Substitutions in a minibinder designed against a DUF47 family protein

The target was a DUF47 family protein from Ignisphaera aggregans.

Target sequence: MSVKAKLLLSLALLRELHNKVEYYKSVVQRNIYVYKEYKEHSNNYDKAKAIEKEVISLENIYKQLNNIDVFLEYVILRLETLITANNIVLSIAIVRDIVKILKGSISRNIPILMTLIDKLDEISRVLIAETQNVAEFKNVVGSASLEAKKIIDEAKRVAGVY

Starting binder sequence: MDEEKVELVEELSDEAKDIYDELGPDAAYQLFKEAIKIIEDKKLLEAYLEAVSDYFEEYYDELKELIDKV

This is the structural model for those sequences.
């Protein structure tokens, strides 16, 4: 596949990942609601306390999913703009940095999300290798990496991911 | 007919079955939607849709509607 085709696939996979994250947010939120109702009607202190621990765990997962959701919304918009403007080197740098954040952020307990992230990681590695084979692009890649970092740092700030 | 767009459609058509099998119909659908935005050529997009039509029934009608608006 050409560089442009790989960038389009990366964007499509990010949109699919965003759709999956929104779905799993709703599942987790429903489970939180169910467990809170069950806790309130429990007559057993030890059982209620165990349920409370599950609720806290689910709330942490929901917060992580929500942060990733906002992050994805921001970076998808920025990547689409750059691909449309044919800014290939910056697009590649952004895909690489997005993958790094996603690999650090998503629970391995959601296999379909990991499948999408693993494919994104594979594509990003091939894209980077293709740009590194051109000596003239080393200075451009360095400048693009700094600009990509600024974009990703802003996305993390908006999403509440530090 | 733009040669660059023809080559892109051929690449996407060739990879479409593998993407569908590996990642599922939702990911294949999103890729097609991204291609529509870039190609903007109804005849090329119809050829792409025909290339995937044998196995890609989940989103065929939606994609056909999107292509008709091009």
């Amino acid at each position: 596949m050409s560089v442009k085709a790989k960038l389009l696939l990366s964007l499509a996979l990010l949109r699919e990942l965003h759709n999956k994250v929104e779905y799993y947010k709703s599942v987790v939120q429903r489970n939180i609601y169910v467990y809170k109702e069950y806790k309130e009607h429990s007559n057993n202190y030890d059982k209620a306390k165990a349920i409370e621990k599950e609720v806290i765990s689910l709330e942490n997962i929901y917060k992580q999913l929500n942060n990733i959701d906002v992050f994805l919304e921001y970076v998808i918009l920025r990547l689409e703009t750059l691909i449309t403007a044919n800014n290939i080197v910056l697009s590649i740098a952004i895909v690489r940095d997005i993958v790094k954040i996603l690999k650090g952020s998503i629970s391995r307990n959601i296999p379909i999300l990991m499948t999408l992230i693993d494919k994104l990681d594979e594509i990003s590695r091939v894209l980077i290798a293709e740009t590194q084979n051109v000596a003239e692009f080393k200075n451009v890649v360095g400048s693009a990496s700094l600009e990509a970092k600024k974009i990703i740092d802003e996305a993390k700030r908006v999403a509440g991911v530090y | 007919m733009d040669e660059e767009k023809v080559e892109l459609v051929e690449e996407l058509s060739d990879e479409a079955k593998d993407i569908y099998d590996e990642l599922g119909p939702d990911a294949a659908y999103q890729l097609f939607k991204e291609a529509i935005k870039i190609i903007e050529d109804k005849k090329l997009l119809e050829a792409y849709l025909e290339a995937v039509s044998d196995y890609f029934e989940e989103y065929y009608d939606e994609l056909k509607e999107l292509i008709d608006k091009v």

However plausible they seem, all structures and binding effects described here were computed, not measured.

The first variant put Ala27→Leu/Glu34→Met into the starting binder, which served as the template, the best design so far. Computed binding went down sharply, and no reliable complex emerged. Binder Glu34 had lain against target Leu11 and Ala12 and formed a salt bridge with Arg15. Methionine could not make that bridge, though crowding by leucine at 27 may also have mattered.

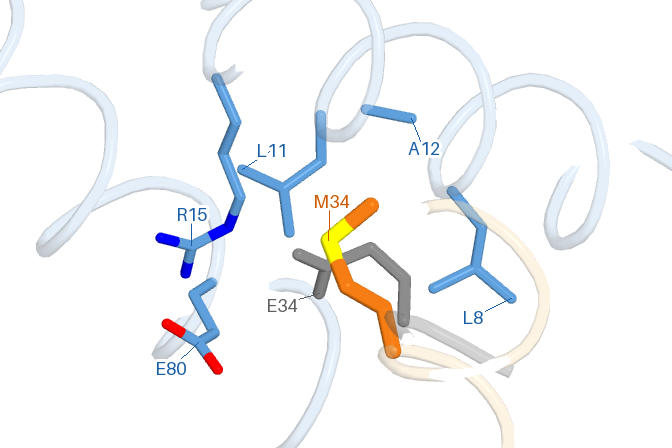
Glu34→Met near target Leu11, Ala12 and Arg15, with the old side chain gray, the new one orange and target residues blue. Here and below, any dashes link polar atoms that lie close in one sampled model; only those that persist from model to model count as bonds in the text.

With Glu15→Lys/Ala28→Leu/Glu34→Gln/Ala35→Leu, predicted binding was reduced. Binder Gln34 hydrogen-bonded to the backbone of target Leu8 and Ala12 but gave up the salt bridge to Arg15, and binder Glu22 lost its bridge to target Lys119. The new leucines added almost no contact in return.

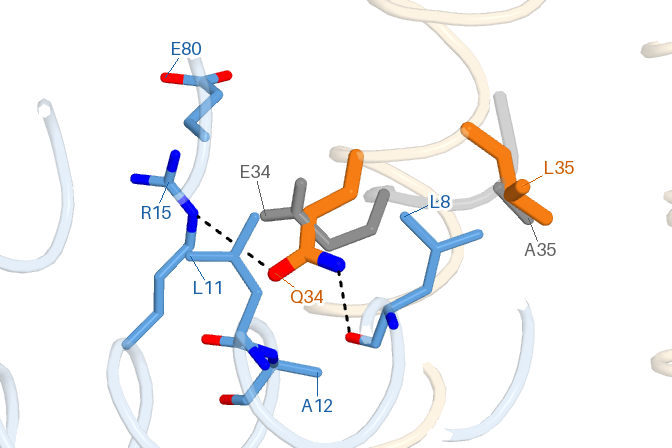
Glu34→Gln/Ala35→Leu with target Leu8, Ala12 and Arg15.

Glu15→Lys/Leu23→Arg was predicted to be strongly deleterious and could not be placed dependably on the target. Binder Leu23 had rested against target Leu13 and Lys119. Arginine would bring positive charge next to both a hydrophobic side chain and a lysine, probably a poor match.

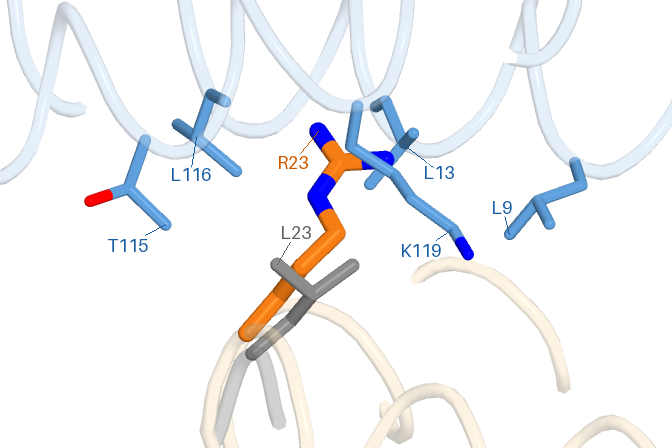
Leu23→Arg, overlaid on the template's pose, near target Leu13 and Lys119.

Glu11→Asn/Ile38→Val was predicted to diminish binding greatly, leaving the binding mode unresolved. Binder Glu11 had hydrogen-bonded to target Ser2, including its backbone, and the shorter, neutral asparagine may not have held those bonds. Valine also trimmed the side chain that met target Leu8.

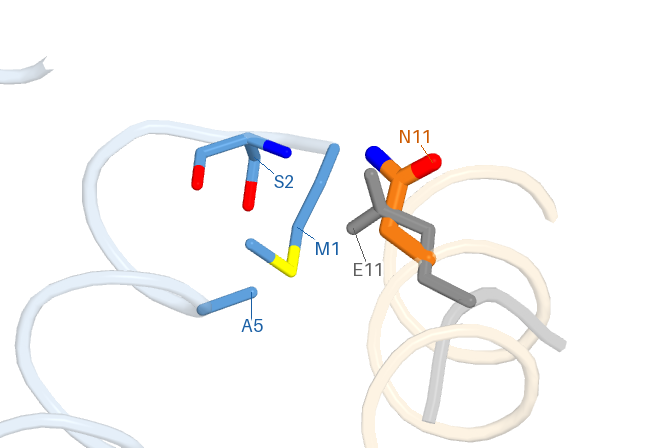
Glu11→Asn beside target Met1 and Ser2.

Computed binding also fell steeply for Glu15→Asp/Glu34→Lys, which gave no trustworthy complex. Reversing the charge at binder position 34 would turn attraction to target Arg15 into repulsion, although shortening the side chain beside target Met1 could have contributed.

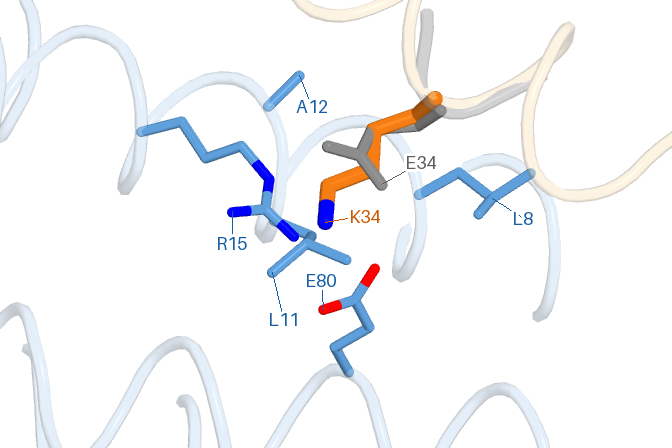
Glu34→Lys, overlaid on the template's pose, near target Arg15 and Glu80.

Under Glu11→Trp/Leu23→Asn/Leu31→Ile/Ile38→Leu, the modelled interface deteriorated severely, with no settled arrangement. Tryptophan removed the carboxylate facing target Ser2, asparagine put a polar group by target Leu13, and the other substitutions reshaped the surface covering target Leu8. Any of these could have been responsible.

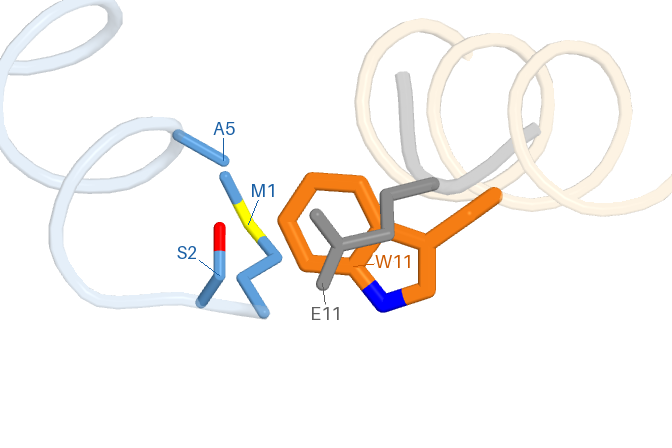
Glu11→Trp, overlaid on the template's pose, near target Met1 and Ser2.

Gln30→Tyr/Glu34→Ala was predicted to boost binding, and this variant became the template. Binder Tyr30 kept glutamine's contacts with target Ala12 and Arg15 and extended to Glu16, plausibly because a flat ring can lie along long charged side chains. Ala34 gave up the bridge to target Arg15 but also removed a negative charge near target Glu80. Elsewhere, binder Glu4 gained a salt bridge to target Lys4. Neither substitution could be credited alone.

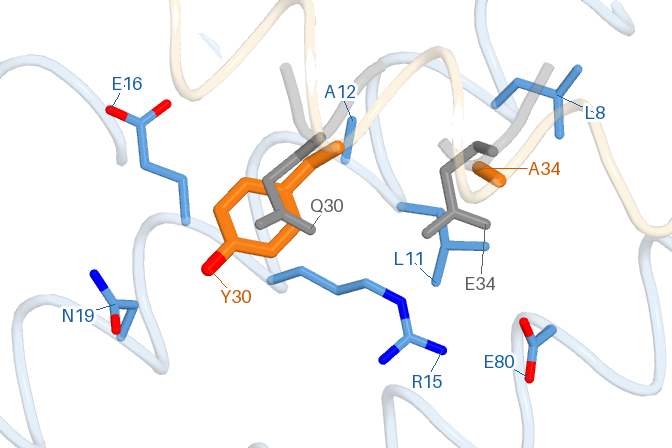
Gln30→Tyr/Glu34→Ala with target Ala12, Arg15, Glu16 and Glu80.

On this new template, Ala35→Gly/Lys37→Met made computed binding go down. Binder Met37 reached target Leu11 and Ile83 but sacrificed lysine's salt bridge to Glu80, while binder Leu31 lost contact with target Leu8. Glycine may also have loosened the binder's second helix.

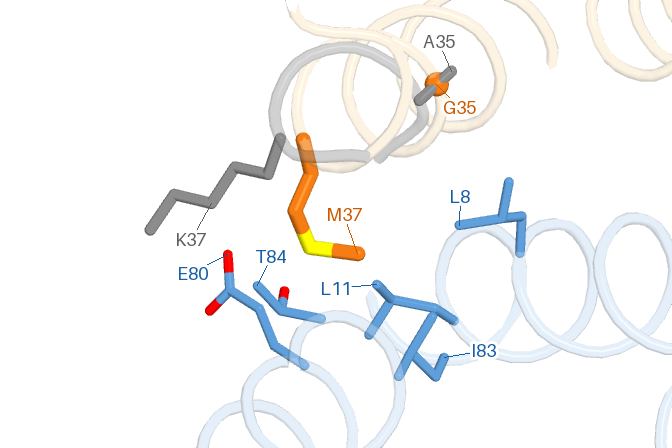
Lys37→Met/Ala35→Gly with target Leu8, Leu11, Glu80 and Ile83.

Ala27→Leu/Tyr30→Glu was predicted to be deleterious. Binder Leu27 pressed against target Ala12 and Leu13, which alanine had only grazed. Glu30 hydrogen-bonded to target Asn19, but replaced the ring's contact with target Glu16 with a nearby like charge. The added contacts did not translate into a predicted gain.

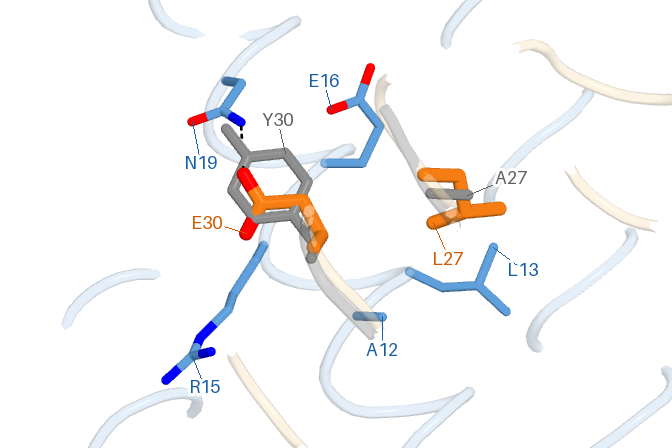
Tyr30→Glu/Ala27→Leu with target Ala12, Leu13, Glu16 and Asn19.

Predicted binding improved with Ile19→Val/Leu23→Phe/Lys33→Leu/Ile38→Val, and all four were carried into the next template. Leucine at binder position 23 had been touching target Leu9 and Lys119, whereas phenylalanine spanned Leu13, Thr115, Leu116 and Lys119. That broader coverage was a likely contributor, though it was not isolated. Binder Val19 and Leu33 made only glancing contacts, and Val38 kept target Leu8 while releasing Ile83 and Thr84. Valine's acceptance here cast more suspicion on Asn11 in the earlier Glu11→Asn/Ile38→Val variant.

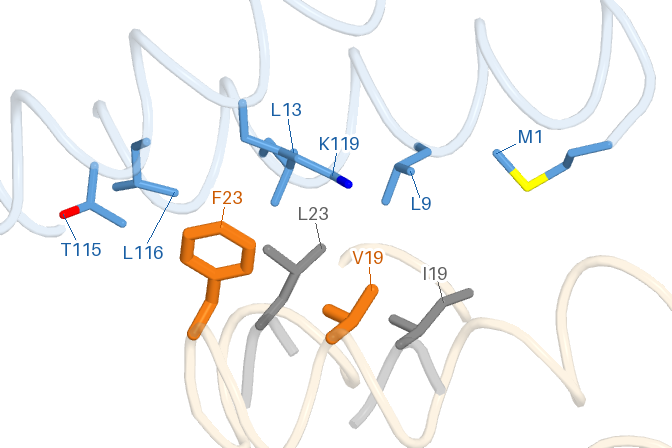
Leu23→Phe/Ile19→Val with target Leu9, Leu13, Thr115, Leu116 and Lys119.

Leu12→Phe/Ala34→Asp greatly reduced predicted binding and yielded no credible complex. Binder Leu12 had fitted against target Ala5 and Leu8, and Ala34 against the same leucine. The ring may have been too bulky, or aspartate's charge may have sat too close to that hydrophobic surface.

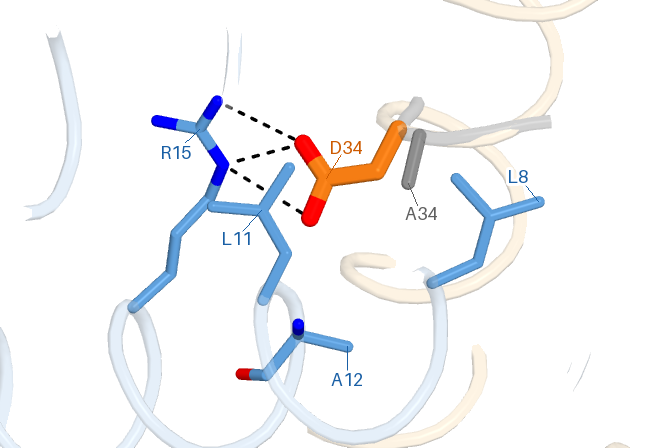
Ala34→Asp near target Leu8, Leu11 and Arg15.

Glu7→Lys/Ala27→Leu/Tyr30→Gln/Lys69→Glu was predicted to diminish binding substantially. Binder positions 7 and 69 stayed clear of the target. Leu27 again met target Ala12 and Leu13, but the contacts of both 27 and 30 with target Glu16 disappeared, and binder Phe23 lost target Leu13. The larger residue at 27 may have displaced its neighbors.

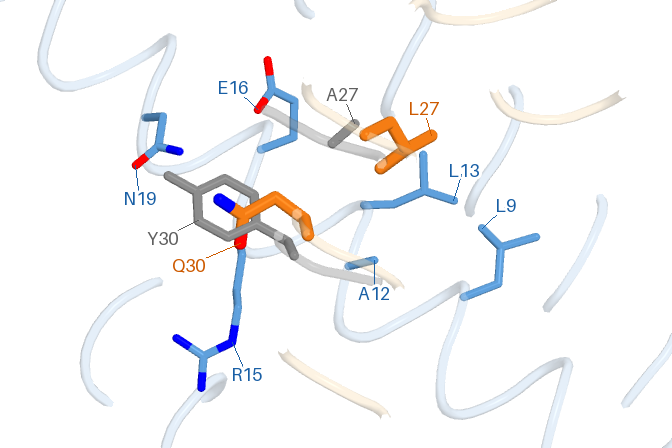
Tyr30→Gln/Ala27→Leu with target Ala12, Leu13, Arg15 and Glu16.

The combination Phe23→Leu/Tyr30→Phe/Ala35→Leu/Val38→Ile sent computed binding far down, with no dependable placement. It removed the ring covering target Leu13 and Leu116, along with tyrosine's hydroxyl. Yet Leu23 and Ile38 had both served in earlier templates, so the known contacts did not account for so large a loss.

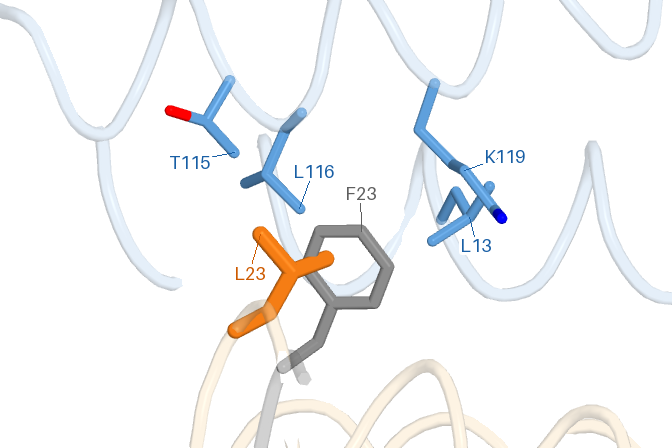
Phe23→Leu near target Leu13, Thr115, Leu116 and Lys119.

With Leu8→Phe/Glu22→Lys, the modelled interface deteriorated markedly. Binder Leu8 had nestled among target Lys4, Ala5 and Leu8, but phenylalanine retained only Ala5. Binder Glu11 also lost a hydrogen bond to target Ser2, suggesting that the ring disturbed this end of the interface. Meanwhile, binder Lys22 placed a like charge beside target Lys119.

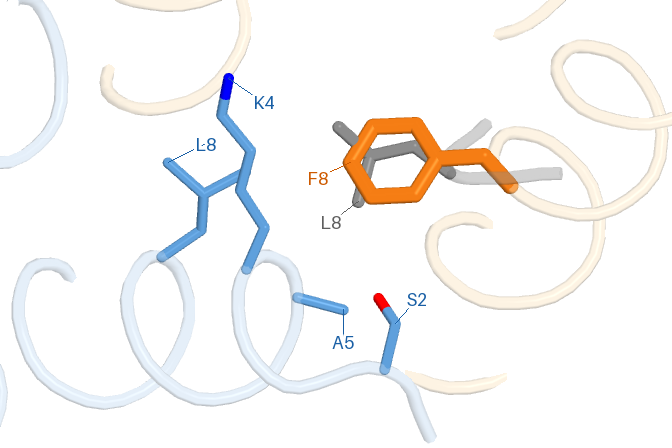
Leu8→Phe with target Ser2, Lys4, Ala5 and Leu8.

Glu11→Asp/Leu12→Phe/Phe23→Leu/Tyr30→Glu was predicted to be highly deleterious, and its position on the target remained uncertain. Aspartate kept the charge of binder Glu11 but perhaps lacked the reach to target Ser2. With Leu12 enlarged and the rings at 23 and 30 removed as well, no single cause stood out.

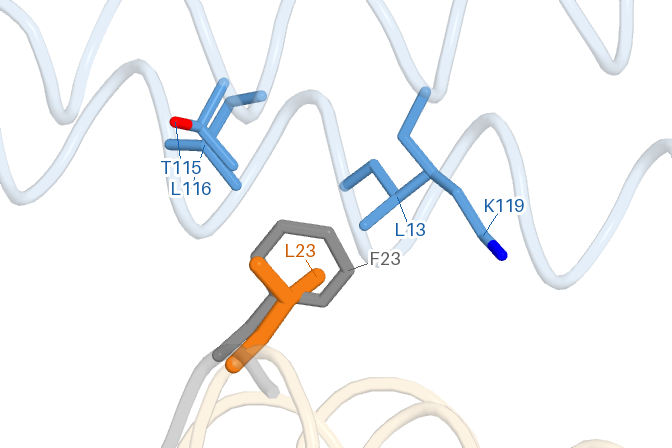
Phe23→Leu beside target Leu13, Thr115, Leu116 and Lys119.

Ser13→Ile/Asp21→Glu/Tyr30→Glu/Lys37→Pro left predicted binding essentially unchanged, and the template was retained. Binder positions 13 and 21 made no lasting target contact. Glu30 kept target Ala12 and Arg15 and hydrogen-bonded to Asn19, perhaps offsetting the lost contact with Glu16. Pro37 gave up target Glu80 and, surprisingly for a proline within a helix, brought no evident penalty. Neither Tyr30 nor Lys37 therefore appeared indispensable.

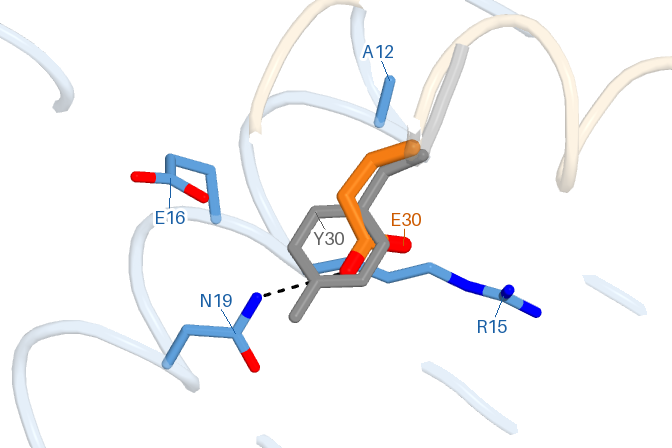
Tyr30→Glu with target Ala12, Arg15, Glu16 and Asn19.

For Glu11→Ile/Leu31→Ala/Leu33→Asp/Val38→Arg, computed binding dropped heavily and no convincing complex formed. Isoleucine could not reproduce the hydrogen bonds to target Ser2, alanine removed most of the side chain covering target Leu8, Leu9 and Ala12, and arginine brought charge toward that same Leu8. Each was a plausible liability.

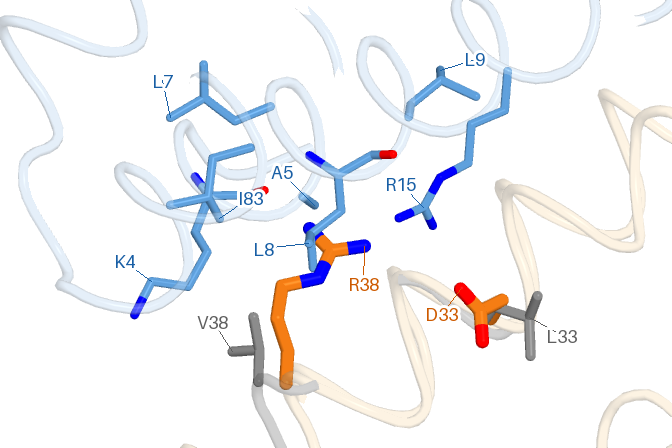
Val38→Arg/Leu33→Asp, overlaid on the template's pose, near target Leu8, Arg15 and Ile83.

Leu12→Ala/Phe23→Tyr/Asp26→Met/Ala34→Leu was predicted to weaken binding drastically, again without a reliable structure. The changes shrank a side chain resting on target Ala5 and Leu8, removed binder Asp26's hydrogen bond to target Asn19, and added bulk at 23 and 34. Their effects could not be separated.

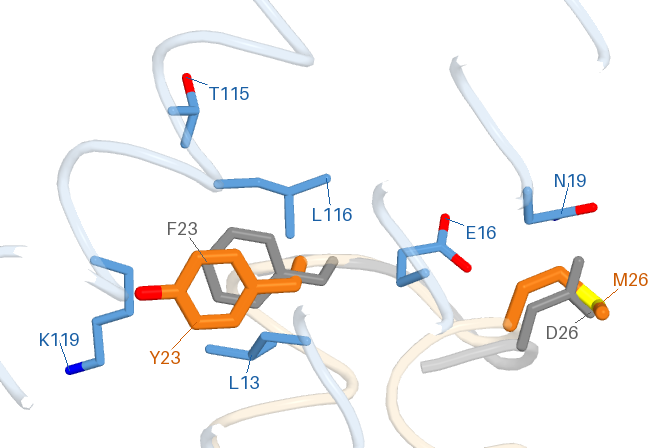
Phe23→Tyr/Asp26→Met, overlaid on the template's pose, near target Leu13, Asn19 and Leu116.

Glu15→Ala/Phe23→Tyr/Leu31→Phe/Lys37→Arg reduced predicted binding. Binder Tyr23 gained target Leu9 but left Thr115 and Leu116, Phe31 traded target Ala12 for Ala5, and Ala15 lost target Leu9. Arg37 formed a salt bridge with target Glu80 but also approached the like-charged Arg15. Binder Leu8 lost its contacts, suggesting that the larger side chains had shifted the binder.

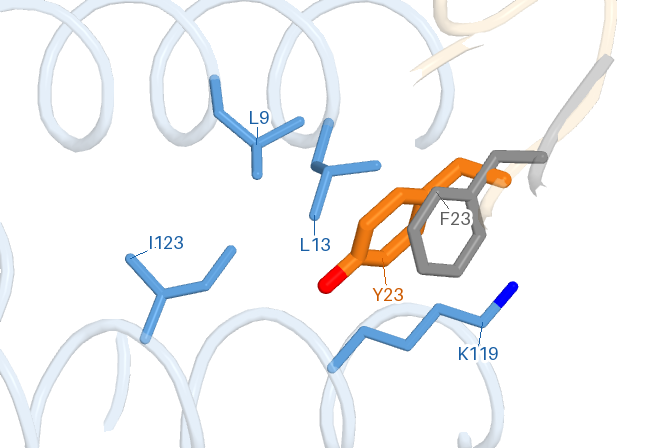
Phe23→Tyr, with the old binder overlaid on the new pose, near target Leu9, Leu13 and Lys119.

The best design overall was thus the last template, carrying Ile19→Val/Leu23→Phe/Gln30→Tyr/Lys33→Leu/Glu34→Ala/Ile38→Val. Its predicted binding was greatly improved over the start, and its interface was modelled with confidence.

Final binder sequence: MDEEKVELVEELSDEAKDVYDEFGPDAAYYLFLAAIKVIEDKKLLEAYLEAVSDYFEEYYDELKELIDKV

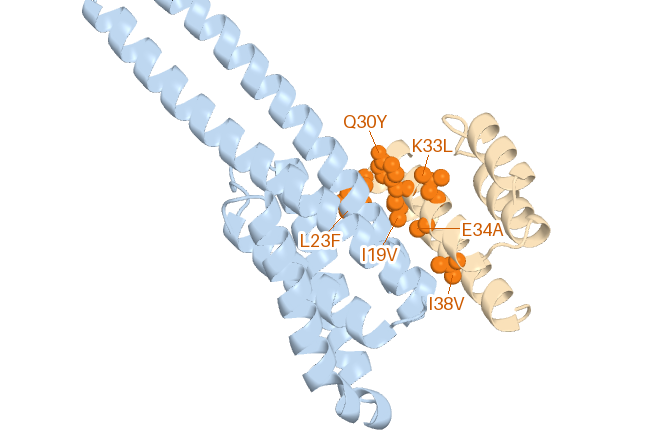
The whole final complex, with the target pale blue, the binder pale orange and side chains that differ from the start as orange spheres.

Taken together, the predictions favored closely fitted aliphatic side chains over target Ala5, Leu8, Leu9 and Ala12, supplied by binder Leu8, Leu12 and Leu31, with Ala34 and Val38 alongside. They also favored glutamate at binder position 11 to hydrogen-bond with target Ser2, and phenylalanine at 23 to span target Leu13, Thr115, Leu116 and Lys119. Tyrosine at 30 suited target Ala12, Arg15 and Glu16, though glutamate was tolerated in one combination, and position 37 seemed comparatively permissive.

Because substitutions always came in groups, the cautions were inferences. The predictions argued against replacing binder Glu11, putting aromatic rings at 8, 12 or 31, enlarging Ala27 to leucine, or placing charge against target Leu8. They also disfavored positive residues at 22, 23 or 34, where these would face target Lys119 or Arg15.